Substitutions in a minibinder against a DUF2844 domain-containing protein

The target is a DUF2844 domain-containing protein from a Gammaproteobacteria bacterium.

Target sequence: MTPLSSQRVRAFARLLAPIALSVALPSITQAALGGTEASVEVDRVRMKAALKTSQTALYTVHEMQTPSGITVREFVSPAGVVFAVTWQGPFMPDLRQTLGAYFPIFQTAPPTARFGHSHLMVERSDLVVRSGGHLRSFFGLAYVPRLVPAGVAADQLK

Starting binder sequence: DEEEDFINFVIFAYSKLFGEPVGEERIKEIKEFYEEYKKEGLTYEDVKEVYDELTKEVERLRNQ

The predicted pose of the binder on its target:
Amino acid sequence: MTPLSSQRVRAFARLLAPIALSVALPSITQAALGGTEASVEVDRVRMKAALKTSQTALYTVHEMQTPSGITVREFVSPAGVVFAVTWQGPFMPDLRQTLGAYFPIFQTAPPTARFGHSHLMVERSDLVVRSGGHLRSFFGLAYVPRLVPAGVAADQLK
Amino acid sequence: DEEEDFINFVIFAYSKLFGEPVGEERIKEIKEFYEEYKKEGLTYEDVKEVYDELTKEVERLRNQ
Repeated sequence: MTPLSSQRVRAFARLLAPIALSVALPSITQAALGGTEASVEVDRVRMKAALKTSQTALYTVHEMQTPSGITVREFVSPAGVVFAVTWQGPFMPDLRQTLGAYFPIFQTAPPTARFGHSHLMVERSDLVVRSGGHLRSFFGLAYVPRLVPAGVAADQLK
Repeated sequence: DEEEDFINFVIFAYSKLFGEPVGEERIKEIKEFYEEYKKEGLTYEDVKEVYDELTKEVERLRNQ
């Protein structure tokens, strides 16, 4: 049956869709993931974040604290490219900004595992996104496998 | 709890489809929709079906 089911589906789609279609066009000129050291400062300004930078032998970490309480970390390889981003906080971050040019790939890619209420994962050869948690305690990781520097276990970044 | 799981799913769906964070005003709208959802007998699979259709629509708009 199914006229009733169609009405319910349409009502739910209206909840999700009407404003977001105008923002579904990606900000292709903006990029955290896949960006450079210079793009980190642009990202900080957009997030209105406090920035703290640290270095390891294998990469640089730029940790950004947003006013809404989200911690976003951008990981820069020796080649000068942001190869991974992590987040943790009470809300999901803006994934258009966090994933940059990779957001359209993420947006249309089918989830690797059954889409559920506690996790969202996309695992492709060109992009991995793993997100989990719940309202007030979200966390996640995104990385581009081909950009990960040698010796780095990207799936263990925090 | 069932309401919390629904809200979480919608938050993840919204993030996947649109990227924008879900703030307090949108959470209130999602809660109001949940009350209607319970009355109408919507299931998790109905929500997933809507997500799949919106994903196709977004892809079509990007290919114009």

All structures and effects on binding described here are computed, not measured.

1. What does Y51H do in the binder's third helix? Result: It is predicted to be neutral. Histidine lies against target Phe115 as tyrosine does, which suggests that either ring can serve here. The starting design remains the parent sequence.

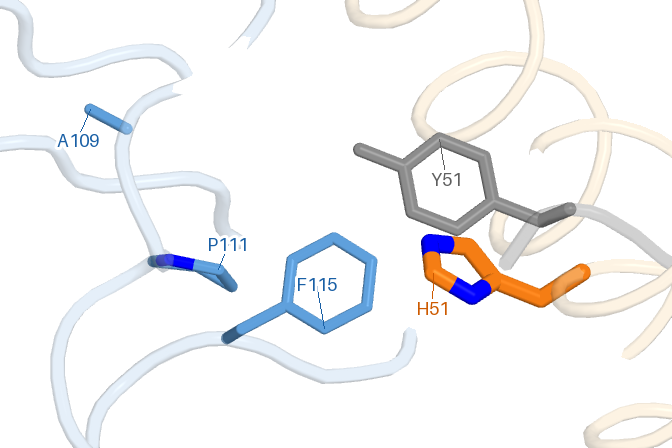
Y51H beside target Ala109, Pro111 and Phe115, with the old side chain gray, the new one orange and target residues blue. Each close-up shows one of several predicted models, with close polar atoms joined by dashes; some don't hold up in repeat predictions, and the text doesn't count them.

2. How does F33L fare in the second helix? Result: The substitution is predicted to be tolerated, without gain, and is not kept. Leucine still meets target Ala11 and Phe12 but loses Leu15, and the binder shifts. A new contact between binder Tyr14 and target Ile19 may help compensate.

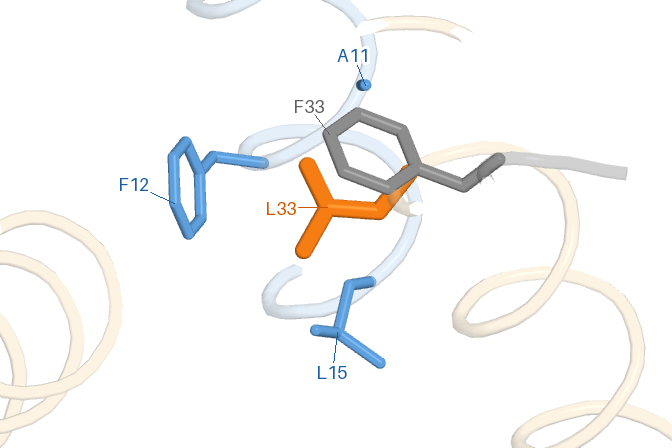
F33L near target Ala11, Phe12 and Leu15, with the old binder overlaid on the new pose.

3. What follows from F18M, at the end of the first helix? Result: The predicted effect is neutral, so the parent sequence stands. Methionine trades target Leu16 and Ala20 for Ile19, and its backbone hydrogen-bonds to target Arg96. One hydrophobic contact seems about as useful as another in this design.

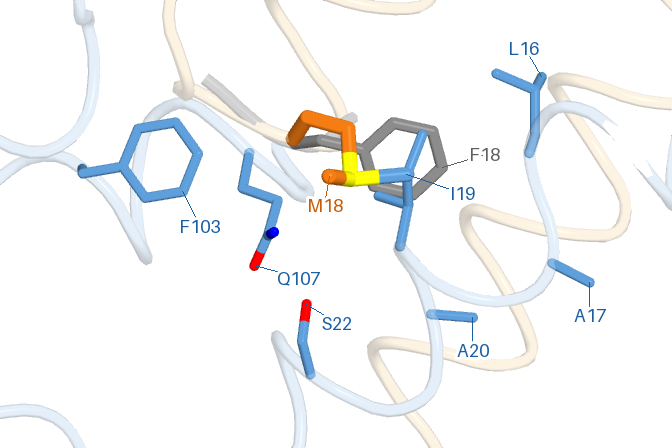
F18M with target Leu16, Ala17, Ile19 and Ala20.

4. Does V47I, in the third helix, make a difference? Result: It is predicted to be neutral and is set aside. Valine touches target Phe12, whereas isoleucine has no consistent target partner, so that contact probably contributes little.

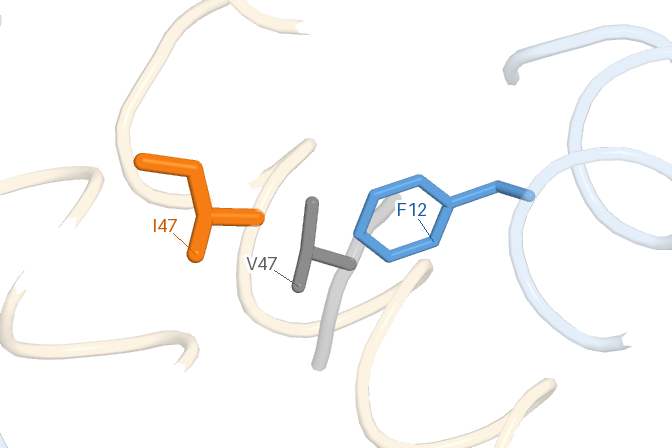
V47I next to target Phe12.

5. What happens with F12L in the first helix? Result: It is predicted to be beneficial and enters the parent sequence. Leucine occupies the same pocket as phenylalanine, among target Met92, Ser118, His119, Leu120, Ser131, Gly132 and Phe138, but no longer reaches Phe115 or His117. Nearby, binder Ser15 gains target Met92. A smaller side chain that is still hydrophobic may let the helix settle more comfortably.

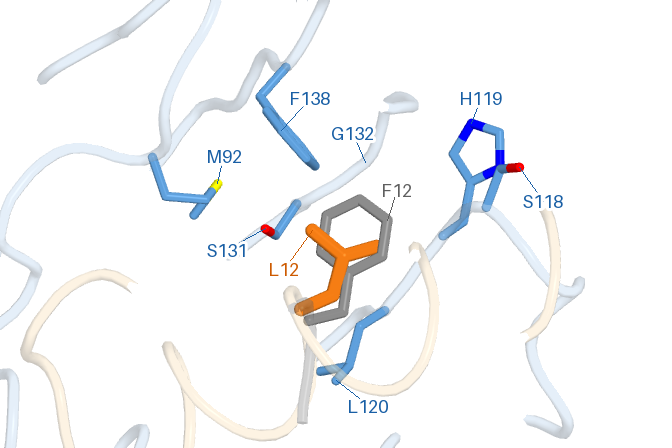
F12L among target Met92, His119, Leu120 and Phe138.

6. What is the effect of N8D in the first helix? Result: The predicted effect is negative, and asparagine stays. Aspartate preserves the packing against target His134 and the hydrogen bond to the Leu135 backbone, and adds a hydrogen bond to His134, but the binder shifts. Partly burying a charge may cost more than the added bond returns.

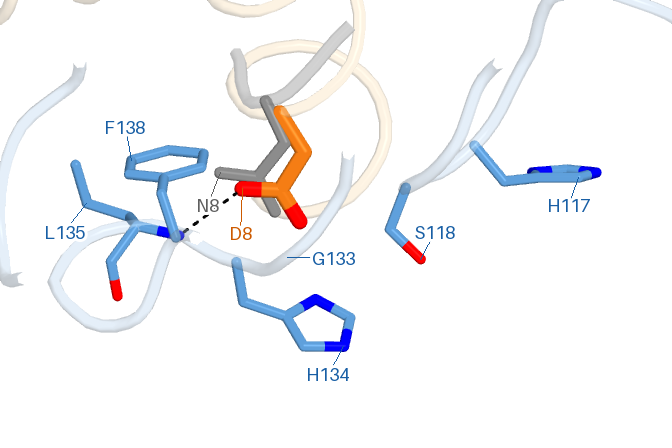
N8D near target His117, His134 and Leu135.

7. How does the design respond to L12Q in the first helix? Result: The substitution is predicted to be strongly damaging and is dropped. Glutamine hydrogen-bonds to target Ser131 and the Gly132 backbone but gives up leucine's contacts with Met92, Ser118, His119 and Phe138. Polar bonds apparently cannot replace hydrophobic filling of this pocket.

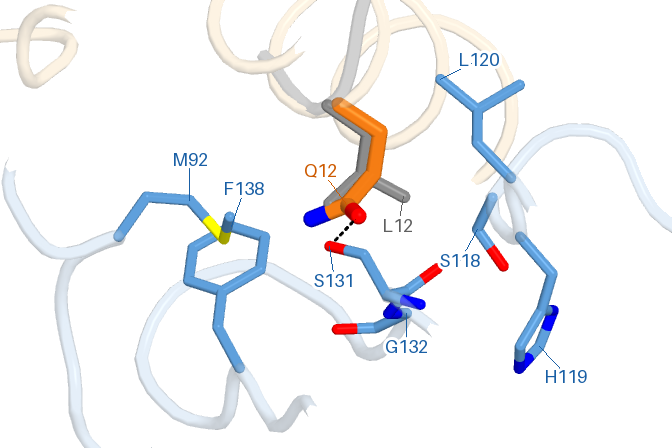
L12Q among target Met92, Leu120, Ser131, Gly132 and Phe138.

8. What does R62H do near the end of the third helix? Result: It is predicted to be deleterious, so arginine remains. Arginine hydrogen-bonds to target Gln107, while histidine rests against Pro104 instead, perhaps because it lacks the reach. Binder Glu49 also loses target Ser6 and Val9, so the cost may not be purely local.

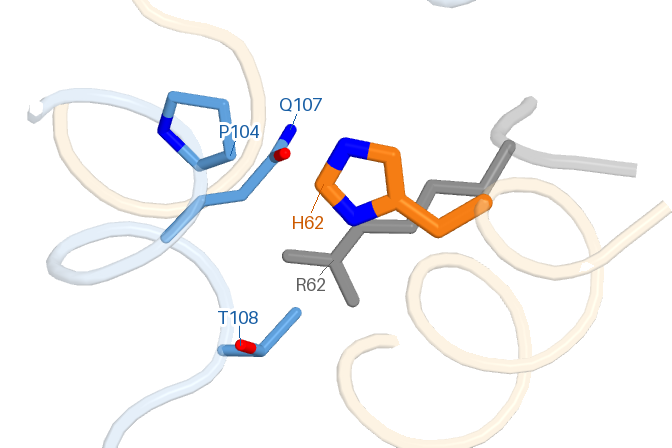
R62H near target Pro104, Gln107 and Thr108, with the old binder overlaid on the new pose.

9. What comes of G19R, in the loop after the first helix? Result: The predicted effect is strongly negative, and glycine is retained. Gly19 makes a backbone-to-backbone hydrogen bond with target Leu95. The arginine variant cannot be placed reliably on the target, so its contacts are unknown. This close approach plausibly depends on glycine's small size or backbone flexibility.

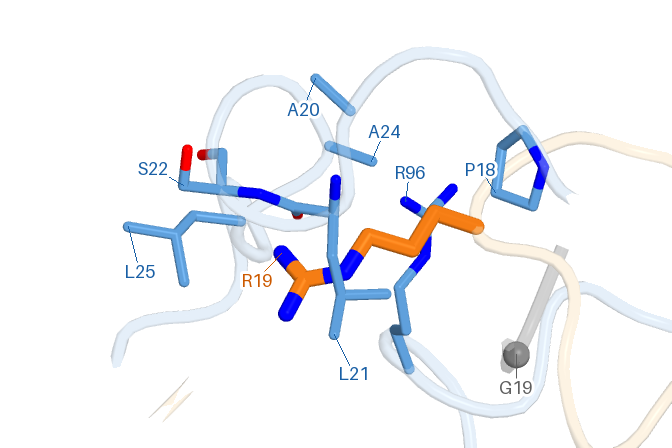
G19R overlaid on the earlier design's pose, near target Pro18, Leu21 and Arg96.

10. How does L12E fare in the first helix? Result: It is predicted to be highly deleterious and is discarded. No dependable model of the complex emerges to compare with leucine's packing. A likely cause is the cost of burying a negative charge beside target Met92 and Leu120, consistent with the glutamine result.

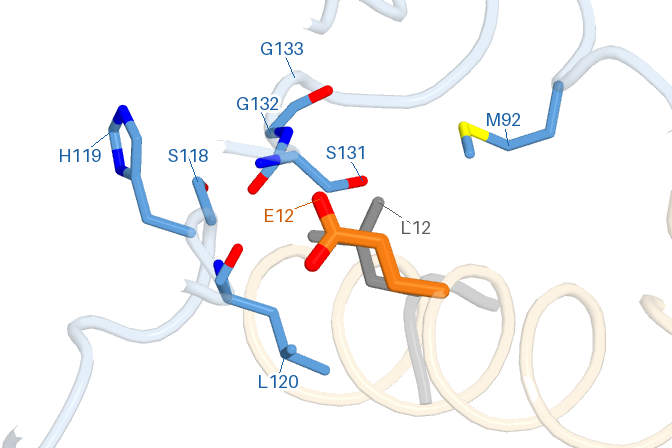
L12E overlaid on the earlier design's pose, among target Met92, Leu120 and Ser131.

11. Does Y14F, in the first helix, change the prediction? Result: It is predicted to be damaging, and tyrosine stays. Without the hydroxyl, the ring keeps target Leu16 but loses Pro18. The binder moves, and its Leu12 parts from target Met92 and Leu120. Tyrosine shows no hydrogen bond to the target here, so its advantage may lie in positioning the helix.

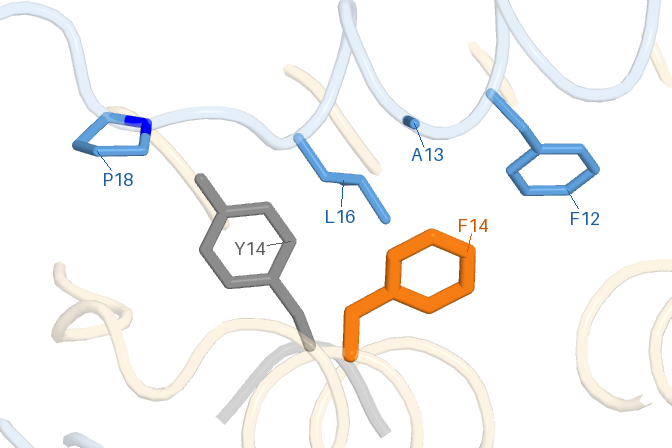
Y14F with target Phe12, Leu16 and Pro18.

12. What happens with F33E in the second helix? Result: The predicted effect is negative, leaving the parent sequence unchanged. Phenylalanine lies against target Val9 and Phe12, whereas glutamate touches Leu15 and forms a salt bridge with Arg14. Binder Leu12 also loses part of its pocket. The charge pair seems a poor exchange for hydrophobic packing.

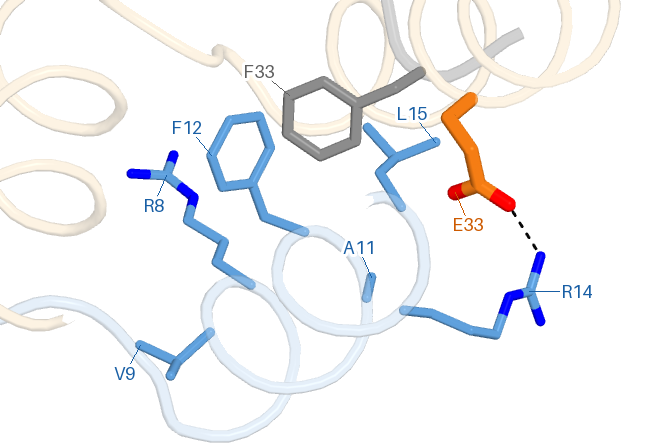
F33E near target Val9, Phe12, Arg14 and Leu15.

13. What does P21E do in the loop after the first helix? Result: It is predicted to be advantageous, and the parent sequence becomes F12L+P21E. Proline touches target Asp94, while glutamate lies along both Pro93 and Asp94, and binder Phe18 gains target Leu21. Glutamate forms no salt bridge with the target, so the benefit may come from added packing or a more flexible loop.

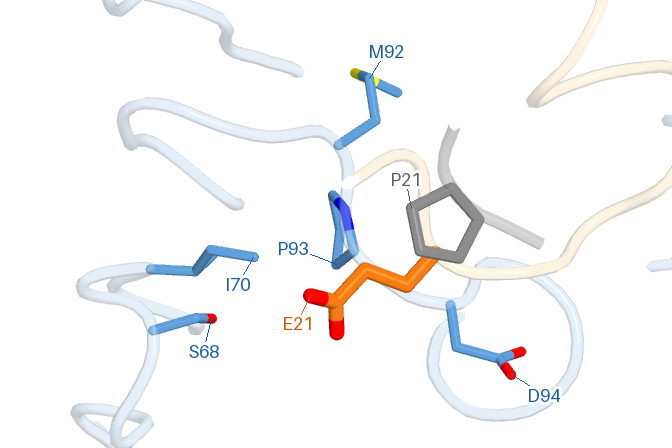
P21E beside target Met92, Pro93 and Asp94.

14. What is the effect of E24A, early in the second helix? Result: The substitution is predicted to be deleterious and is not adopted. Both residues touch target Phe91, so the local contacts do not explain the difference. Farther away, binder Phe6, Phe9 and Tyr14 lose target Phe12, Gly116 and Pro18, respectively.

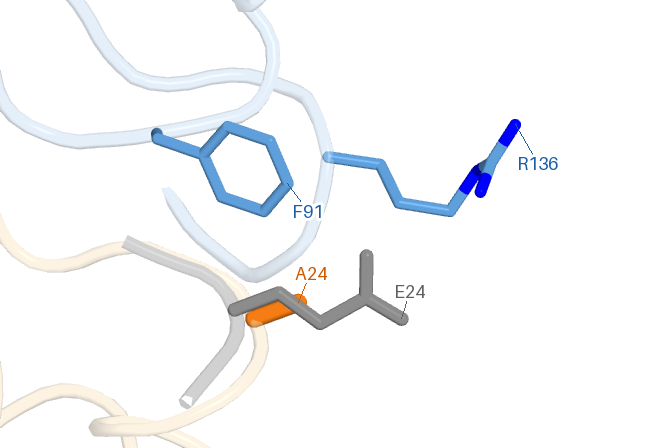
E24A near target Phe91 and Arg136.

15. How does F18M, in the first helix, fare in the current parent sequence? Result: Its predicted effect is now negative, and phenylalanine stays. The ring spans target Ala17, Pro18 and Leu21, while methionine meets Pro18 and Ile19. Phenylalanine has different partners than in round 3, which may be why replacing it now carries a cost.

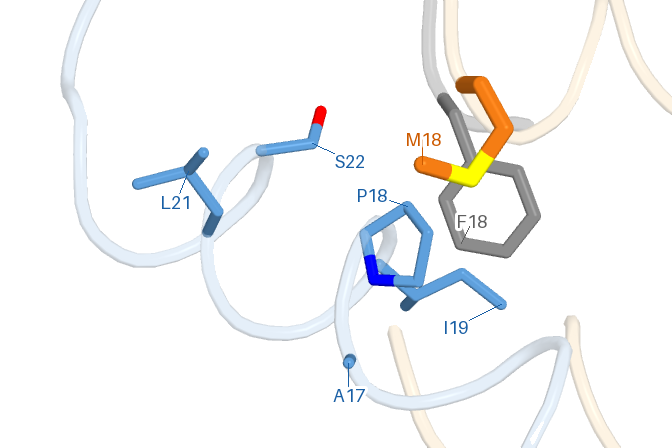
F18M with target Ala17, Pro18, Ile19 and Leu21.

16. What does F33L, in the second helix, do to the current parent sequence? Result: It is predicted to be damaging and is not carried forward. Leucine holds target Phe12 and Leu15 but loses Leu16, and binder Leu12 slips from target Leu120 and Ser131. The contrast with round 2 suggests that the larger ring matters more in the binder's present fit.

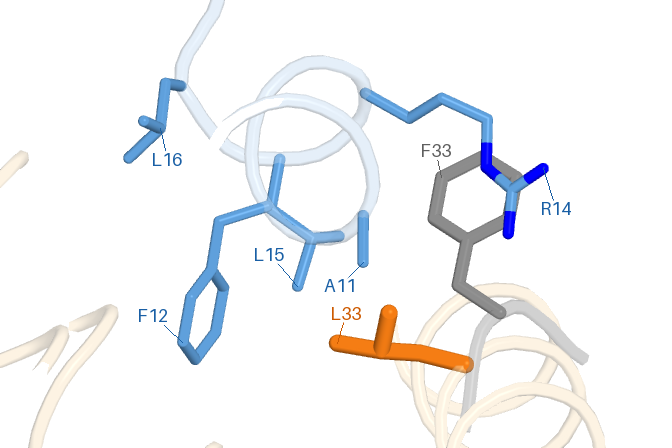
F33L beside target Phe12, Leu15 and Leu16.

17. What follows from Y44M, early in the third helix? Result: It is predicted to be deleterious, so tyrosine is retained. Tyrosine rests on target Gly116 and hydrogen-bonds to its backbone, while methionine makes no lasting target contact. The ring, the hydroxyl or both could matter, since this substitution removes them together.

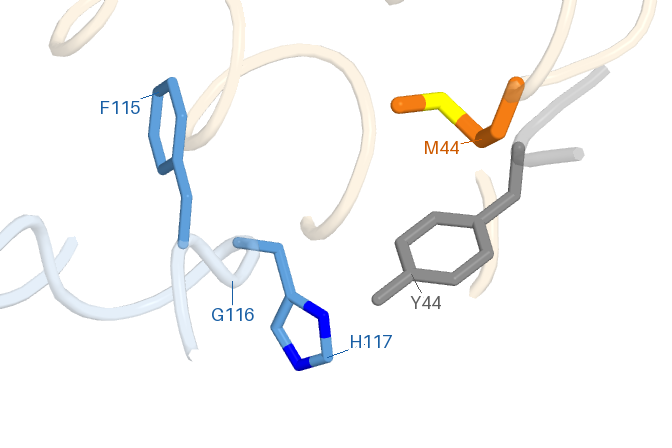
Y44M near target Phe115, Gly116 and His117.

The best design overall is F12L+P21E, with a confidently modelled interface and predicted binding far better than that of the starting design.

Final binder sequence: DEEEDFINFVILAYSKLFGEEVGEERIKEIKEFYEEYKKEGLTYEDVKEVYDELTKEVERLRNQ

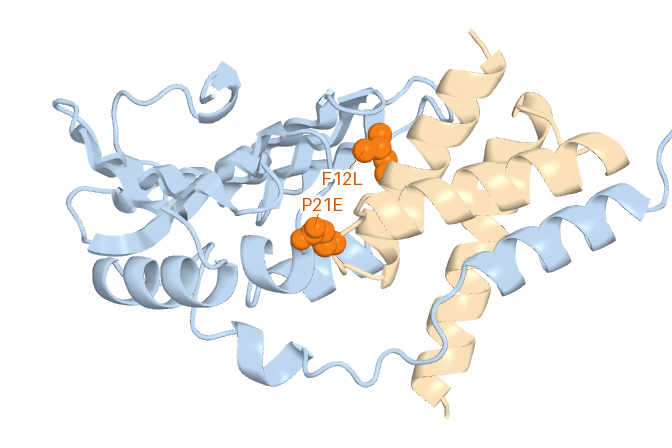
The final complex, with the target pale blue, the binder pale orange and the F12L+P21E side chains as orange spheres.

What does this target want from a binder? The predictions favor a hydrophobic side chain at binder position 12, in the pocket lined by target Met92, Leu120 and Phe138. Leucine does better than phenylalanine, and glutamine and glutamate do far worse than leucine. In the binder's following loop, they favor Gly19 against the backbone of target Leu95, and glutamate over proline at position 21.

Aromatic residues are preferred at binder positions 14, 18 and 33, along the largely hydrophobic target stretch from Phe12 to Leu21, and tyrosine at position 44, against target Gly116. The predictions also favor keeping binder Asn8 by target His134 and Leu135, binder Glu24 by target Phe91, and binder Arg62 by target Gln107. Binder positions 47 and 51 accept modest changes, at least in the starting design.

Above all, the predictions argue against a polar residue at binder position 12 or a bulky one such as arginine at position 19. They also discourage giving up hydrophobic packing for a new hydrogen bond or salt bridge, and assuming that a substitution tolerated in one parent sequence will be tolerated in the next.